Designing a minibinder against a thioesterase superfamily protein

The target was a thioesterase superfamily protein from Pseudomonadota.

Target sequence: MENRKHIHTTRIAMRWGDMDALGHVNNTVYFRYMEQARIEWLLQIGSDFDSRHGPVLVNAQCSFLRQLKYPCEVEVKSYIGAVGRSSFEASYEIRRADLPEVVFAEGTAKIVWVDFDLEKSIPLPEDLRQLLTNPAPVA

Starting binder: GTVTITLSVEKDENGNWVPVAEVEYEDPDYDYYFNFPYYLYYFDDDDDLHLAPVYVSVYLKKKN

Predicted starting complex, target first:
């Protein structure tokens, strides 16, 4: 059993267009909420990624527990699990900001650091590795 | 029950790398719809990086 570390909380103002004709947030959009949370955290910690070196997504999962509907402020809590040489595993809890005790969806992602010119994985930058293993307190 | 969608890129029986959207469910509590392009990266047998567009259309009916 791995103890995951809470690293970031992202607030996202849901847009009307996040819903589909079924009257709730389209299931694809949950993956974009998790992506937004992931990028926001990386930018916040000053991760040095650009058009050559940076993160890519190699798999993702989402379990849908309750439906989200507009209007809503979405809260995504991000956690870090396993950290490898070139990769890390993240997990996410998607909630309403006004109902923090209820988890609406859970997700995971595997992220690999790459050199886009060489088209190969590369080691996680050392400063990123340190933050993944010793995350700053969540503000 | 709970619906889970897993997105990955896997090697099929013919050696081709294919995007996969695996849907696990039991008696869905809601109608579920997933129908948008998405993309993932994968590494081939030589560890070269590739982009795989995932085009998935899934519709699950609520259980009565």
């Amino acid at each position: 059993m791995e103890n995951r570390k809470h690293i970031h909380t992202t607030r996202i103002a849901m847009r009307w267009g996040d819903m589909d004709a079924l009257g709730h947030v389209n299931n694809t959009v949950y993956f974009r909420y998790m992506e937004q949370a992931r990028i926001e955290w990386l930018l916040q910690i000053g991760s040095d990624f650009d058009s050559r070196h940076g993160p890519v997504l190699v798999n993702a999962q989402c379990s849908f527990l309750r439906q989200l509907k507009y209007p809503c402020e979405v809260e995504v809590k991000s956690y870090i699990g396993a950290v490898g040489r070139s990769s890390f595993e993240a997990s996410y809890e998607i909630r309403r900001a006004d109902l923090p005790e209820v988890v609406f969806a859970e997700g995971t992602a595997k992220i690999v650091w790459v050199d886009f010119d060489l088209e190969k994985s590369i080691p996680l930058p050392e400063d990123l590795r340190q933050l993944l293993t010793n995350p700053a307190p969540v503000a | 029950g709970t619906v889970t969608i897993t997105l990955s890129v896997e090697k099929d029986e013919n050696g081709n790398w294919v995007p996969v959207a695996e849907v696990e469910y039991e008696d869905p509590d809601y109608d579920y719809y997933f129908n948008f392009p998405y993309y993932l990266y994968y590494f081939d047998d030589d560890d070269d990086l590739h982009l795989a567009p995932v085009y998935v259309s899934v519709y699950l009916k609520k259980k009565n």

All structures and binding effects here were computed rather than measured, and experiments might show otherwise.

Swapped into the starting design, the first reference, Y32H/Y33E/Y41S boosted predicted binding. Binder Y32 had rested against target F64, whereas H32 touched target N27 and hydrogen-bonded to it. Binder E33 gained a backbone-to-backbone hydrogen bond with target N27, although its negative charge lay close to that of target D20. Binder S41 gave up contact with target F116 but kept the packing on target V56 and the backbone bond to target L57. The polar contacts around target N27 may have helped, but no mutation was tested alone. This mutant became the reference.

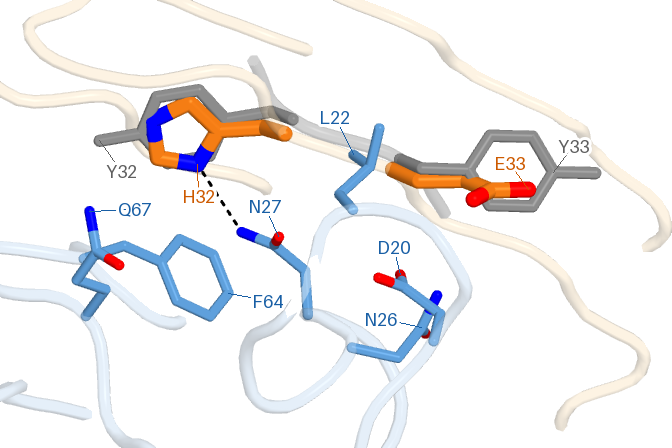
Y33E and Y32H near target D20, N26, N27 and F64, with old side chains gray, new ones orange and target residues blue. The close-ups each come from a single predicted structure, whose polar contacts are dashed; the text goes by what most predictions agree on, which may be fewer bonds.

Our model suggested that Y30L/E33Q/F36L hindered recognition of the target. In the binder's loop, Y30 had spanned target H24, R66 and Q67, while the smaller leucine reached only the last. Binder Q33 removed the like charge beside target D20 but lost the backbone bonds to target N27, and binder L36 settled against target T28. The lost contacts apparently outweighed the gains, and the reference was kept.

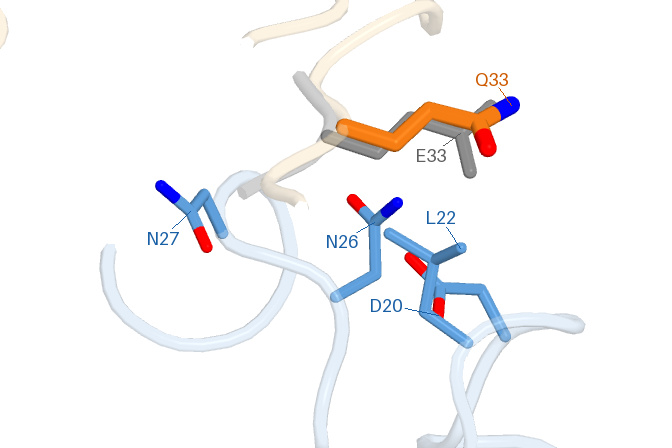
E33Q beside target D20, L22, N26 and N27.

When it came to Y38F/Y39F/F43Y, predicted binding got much worse. Each mutation added or removed just a hydroxyl on the binder's third strand. Binder F38 held on to target F31 and L57 but lost target R32, while position 39 still only grazed target L57. Binder F43 had lain against target V112, V114 and S121, and tyrosine lost the V114 contact, perhaps because a polar hydroxyl suited this valine-rich patch poorly.

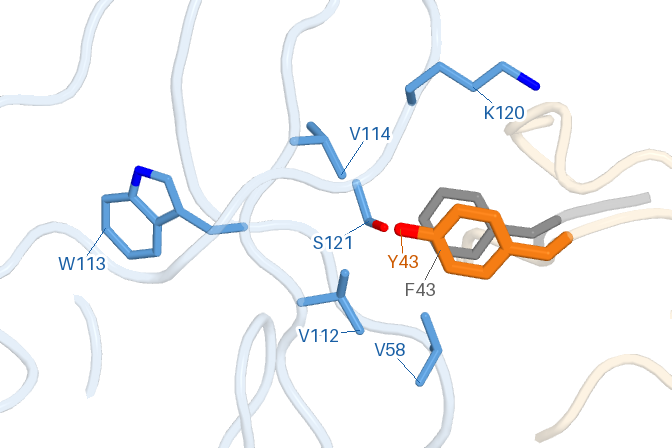
F43Y with target V112, V114 and S121.

With L7Q/F34Y/S41P, the binder was predicted to bind far less tightly. It could not be placed reliably, so only the old contacts offered clues. Binder L7 and F34 had both packed against the nonpolar ring of target F31, and both became more polar. Proline, which lacks a backbone NH, may also have disrupted the pairing between binder position 41 and target L57.

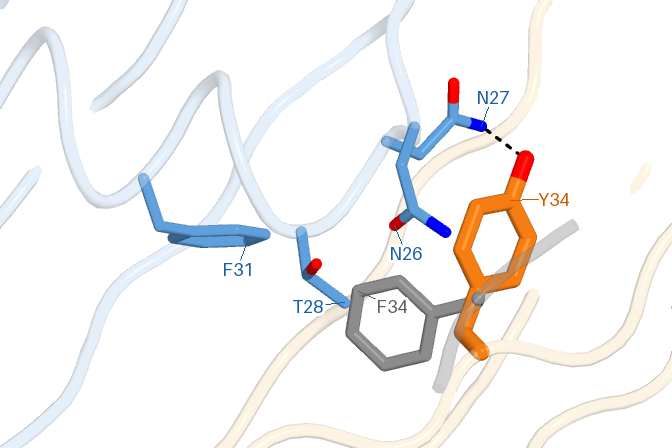
F34Y near target N26, N27, T28 and F31.

Introduced into the reference, Y30G/L40E/D47H severely impaired modelled binding, and the binder's position became uncertain. Glycine removed the ring that had covered target H24, R66 and Q67, and glutamate put a charge where binder L40 had met the hydrophobic target L57. Either could have been costly. Binder D47 had only brushed target E119 and K120.

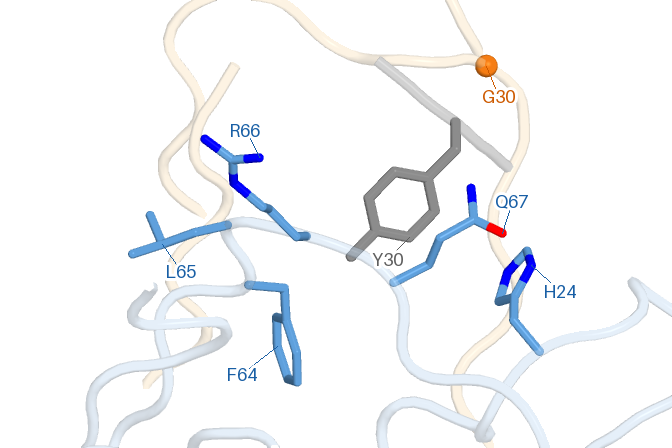
Y30G, laid onto the earlier design's pose, with target H24, R66 and Q67.

The model indicated that I5S/F43H/D47Y greatly hindered recognition, and it gave no dependable arrangement of the complex. On the binder's first strand, I5 had packed against target F31 and F64, while binder F43 had covered target V112 and V114. Serine and histidine probably weakened both hydrophobic patches at once. The part played by the peripheral D47Y was unclear.

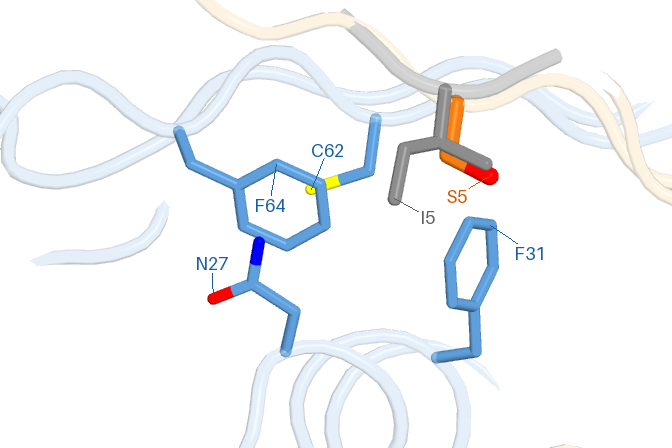
I5S near target F31, C62 and F64.

As for P37S/Y39E/D47G, computed binding got better. Binder P37 and Y39 had made only glancing contact with target R32 and L57, respectively, and their replacements had no lasting partners. Binder G47 stayed at the fringe of target E119 and K120. Elsewhere, binder F34 gained packing on target F64, while some contacts with target N27 and Q61 disappeared. These shifts did not clearly explain the improvement. All three mutations were carried into the new reference.

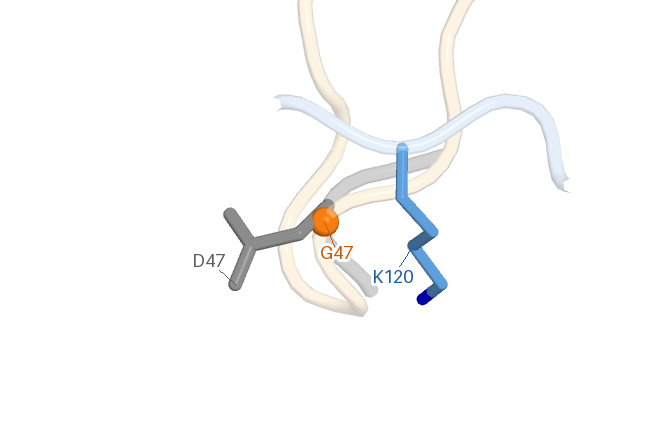
D47G beside target K120.

With T2P/F34Y/G47D, the binder appeared in the model to bind less tightly. Binder P2 touched target L65 as threonine had, and the restored D47 remained marginal. Binder Y34 formed a hydrogen bond to target N27 but left target F64. Binder I5 also lost target F31, and the binder's loop let go of target H24. The new hydrogen bond seemed a poor exchange for packing against these rings.

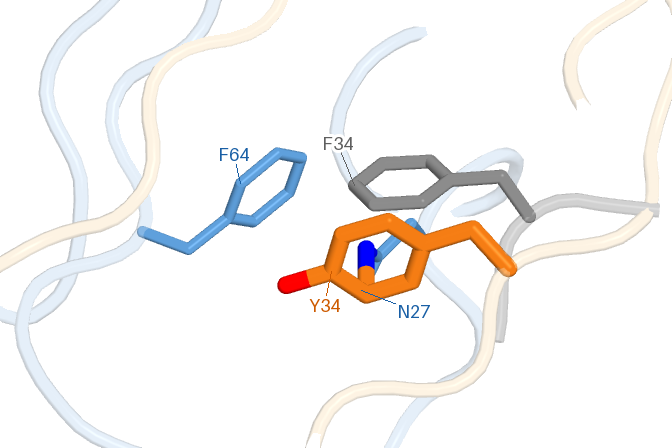
F34Y with target N27 and F64.

Placed in the reference, S8V/D31E/F43Y sharply impaired predicted binding. Binder V8 gained packing on target N59, and binder E31 preserved the aspartate's contacts with target L22 and H24. The evident loss was again between binder position 43 and target V114, which strengthened the suspicion that the hydroxyl was unwelcome there.

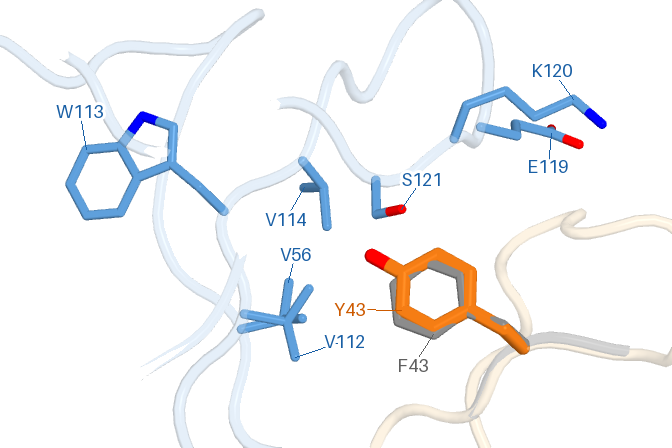
F43Y among target V56, V112, V114 and S121.

Our model suggested that I5V/Y30R/F34H weakened recognition. Binder V5, one carbon smaller than isoleucine, kept target F64 but no longer reached target F31. Binder R30 retained only target Q67, possibly because its positive charge was ill suited to the neighboring target R66. Binder H34 kept the phenylalanine's partners and added a hydrogen bond to target N27, but binder H32 lost its own bond to that residue.

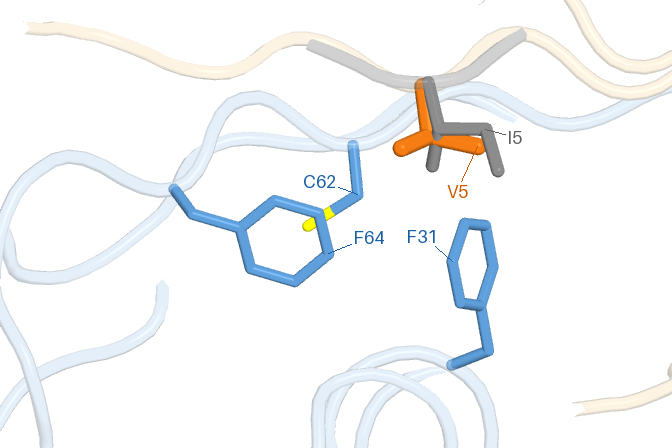
I5V beside target F31, C62 and F64.

When it came to I5M/F34W/F43Y, modelled binding got worse. Binder M5 kept target F31 but lost target F64, and the bulkier binder W34 found no partners beyond target N27 and F64. Binder Y43 once more missed target V114. New backbone bonds to target N27 and T28 apparently did not make up the difference.

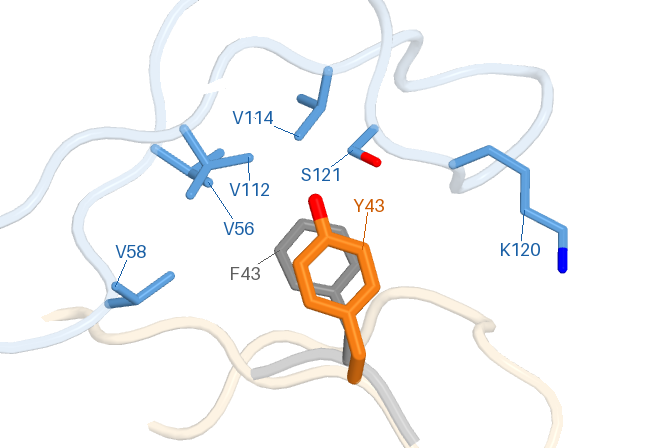
F43Y near target V58, V112, V114 and S121.

With V3Q/S41H/D46P, the binder was expected to bind much less tightly. The three positions kept their backbone bonds to target F64, L57 and K120, respectively, and binder Q3 even added a hydrogen bond to target N27. The local contacts therefore did not explain the result. Elsewhere, however, binder Y30 lost its hold on target H24, R66 and Q67, suggesting that the mutations had disturbed the loop indirectly.

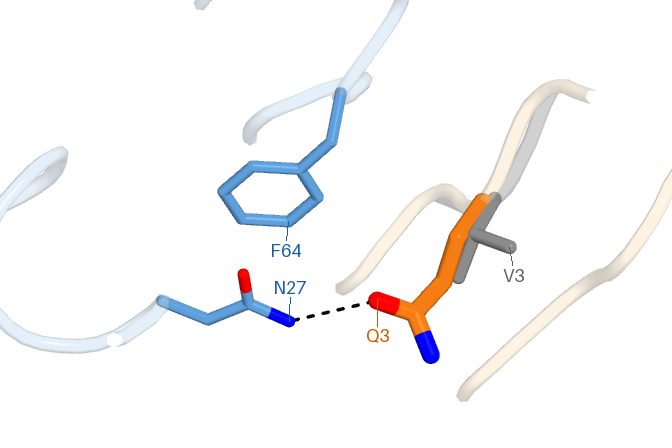
V3Q with target N27 and F64.

Swapped into the reference, S8F/F34H/S41V impaired computed binding. Despite its size, binder F8 merely skimmed target V58 and N59. Binder H34 again hydrogen-bonded to target N27, and binder V41 added packing on target V58. Against these gains, binder I5 lost target F31, and binder Y30 and D31 lost target H24. The same losses had accompanied T2P/F34Y/G47D and I5V/Y30R/F34H, hinting that a polar ring at binder position 34 unsettled its surroundings.

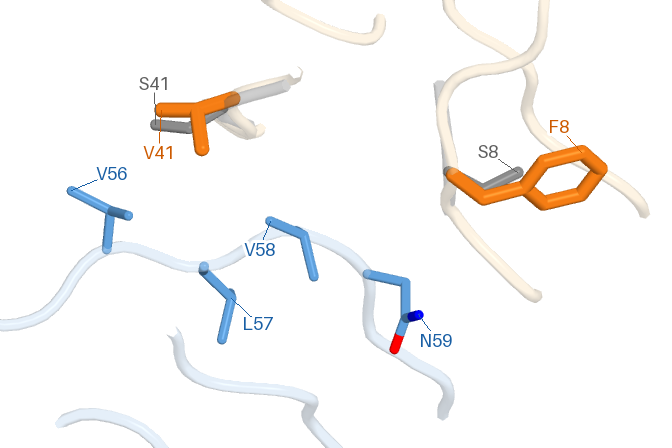
S41V and S8F along target V56, L57, V58 and N59.

The model indicated that V3T/F36P/F43Y strongly hindered recognition, leaving no trustworthy binding geometry. Binder V3 had paired its backbone with target F64, and binder F36 had rested on target T28. Proline may have distorted the binder's third strand, compounding the suspected cost of F43Y, but the effects could not be separated.

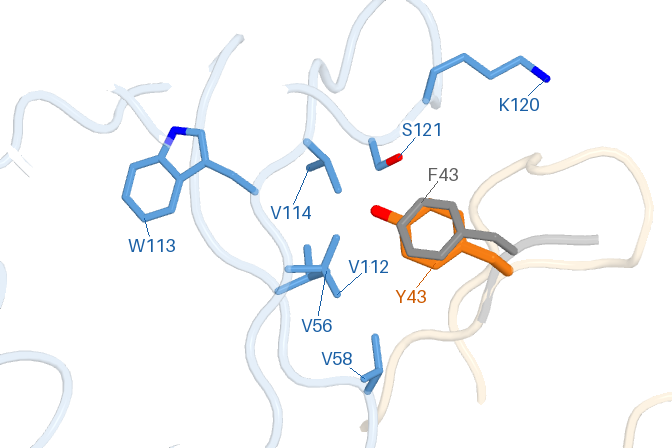
F43Y beside target V112, W113, V114 and S121.

As for E33L/F36Y/S41A, predicted binding declined. Binder L33 replaced the like-charge encounter at target D20 with packing, and gained backbone bonds to target N26 and N27. Binder Y36 still met target T28, and binder A41 kept the serine's contacts with target V56 and L57. These changes looked harmless or helpful, but binder F34 lost target F64, a possible reason for the decline.

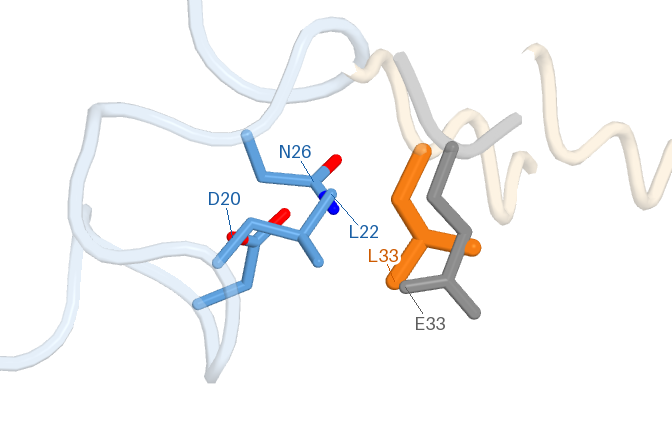
E33L near target D20, L22 and N26.

With I5L/V23I/V58A, the binder appeared in the model to bind more tightly. Binder L5 kept the packing on target F31 and the backbone bond to target C62, although it gave up target F64. Binder positions 23 and 58 had no persistent target contact before or after, while binder L40 gained packing on target V58. The contacts alone did not account for the gain, which may have involved the binder's own fold. This mutant became the reference.

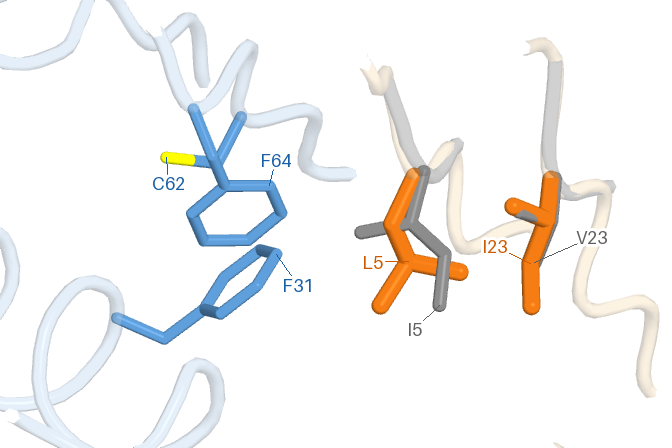
I5L and V23I, shown with target F31, C62 and F64.

Introduced into the reference, H32Y/F34I/D48E impaired predicted binding. Binder Y32 traded the hydrogen bond to target N27 for packing and a hydrogen bond at target F64. Binder I34 lost target F64 and scarcely reached target N27. Binder D48 had formed a salt bridge with target K120, whereas the longer glutamate lay near the negatively charged target E119. Even a mutation that conserved charge could thus plausibly turn attraction into repulsion.

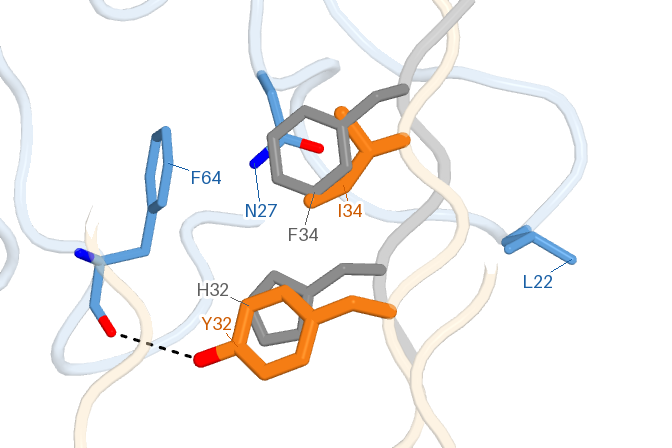
H32Y and F34I near target L22, N27 and F64.

Our model suggested that L7P/H32W/E33N hindered recognition. Binder P7 still touched target F31 but lost the backbone bond to target A60, as might be expected without an NH group. Binder W32 spread over target F64, R66 and Q67 at the expense of the bond to target N27. Binder N33 touched target L22 but lost the bond to target N26, and the binder's loop released target H24. Extra packing apparently could not replace these hydrogen bonds.

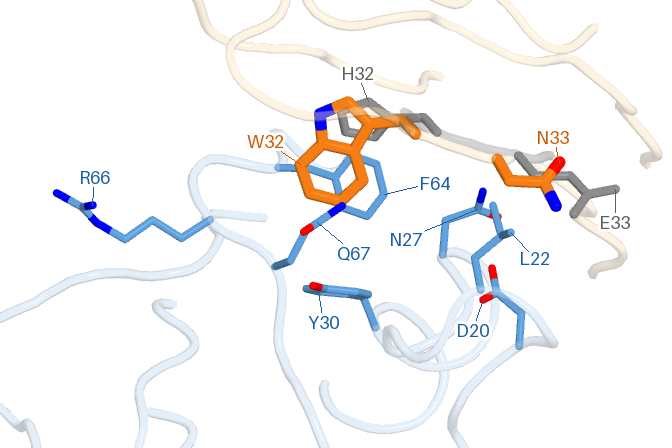
H32W and E33N with target L22, N27, F64, R66 and Q67.

The best design overall carried I5L/V23I/Y32H/Y33E/P37S/Y39E/Y41S/D47G/V58A. It was predicted to bind far better than the starting design, and its interface was modelled with confidence.

Final binder: GTVTLTLSVEKDENGNWVPVAEIEYEDPDYDHEFNFSYELSYFDDDGDLHLAPVYVSAYLKKKN

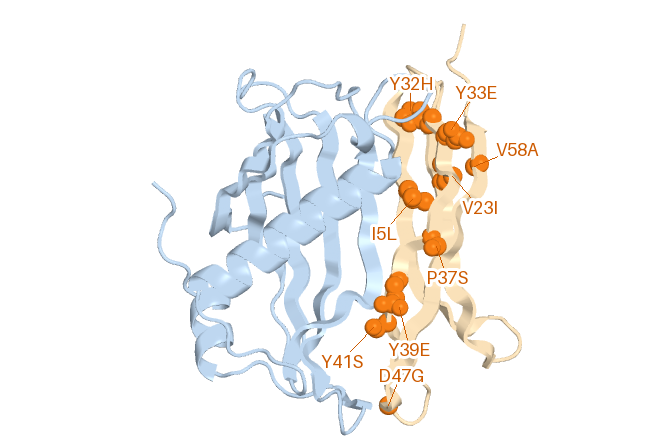
The whole final complex, with the target pale blue, the binder pale orange and side chains that differ from the start as orange spheres.

Because mutations always came in groups, preferences at single positions remained inferences. The predictions favored a binder held by backbone hydrogen bonds, from its positions 3, 5 and 7 to target F64, C62 and A60, from 41 to target L57, and from 49 to target E119. Hydrophobic side chains filled out this framework: binder L5, L7 and Y38 on target F31, binder F34 on target F64, binder L40 on target L57 and V58, and binder F43 and L49 around target V114. The favored design also had a broad tyrosine at 30 across target H24, R66 and Q67, a histidine at 32 bonded to target N27, a small serine at 41, and a short aspartate at 48 paired with target K120.

The predictions disfavored mutants that replaced binder Y30, F34 or F43, even when the phenylalanines gave way to other aromatic residues. They likewise went against mutants with polar side chains at binder positions 5, 7 or 40, or with proline at strand positions 7, 36 or 41. A new hydrogen bond or a larger side chain generally brought no predicted benefit when it came at the cost of established packing or backbone pairing.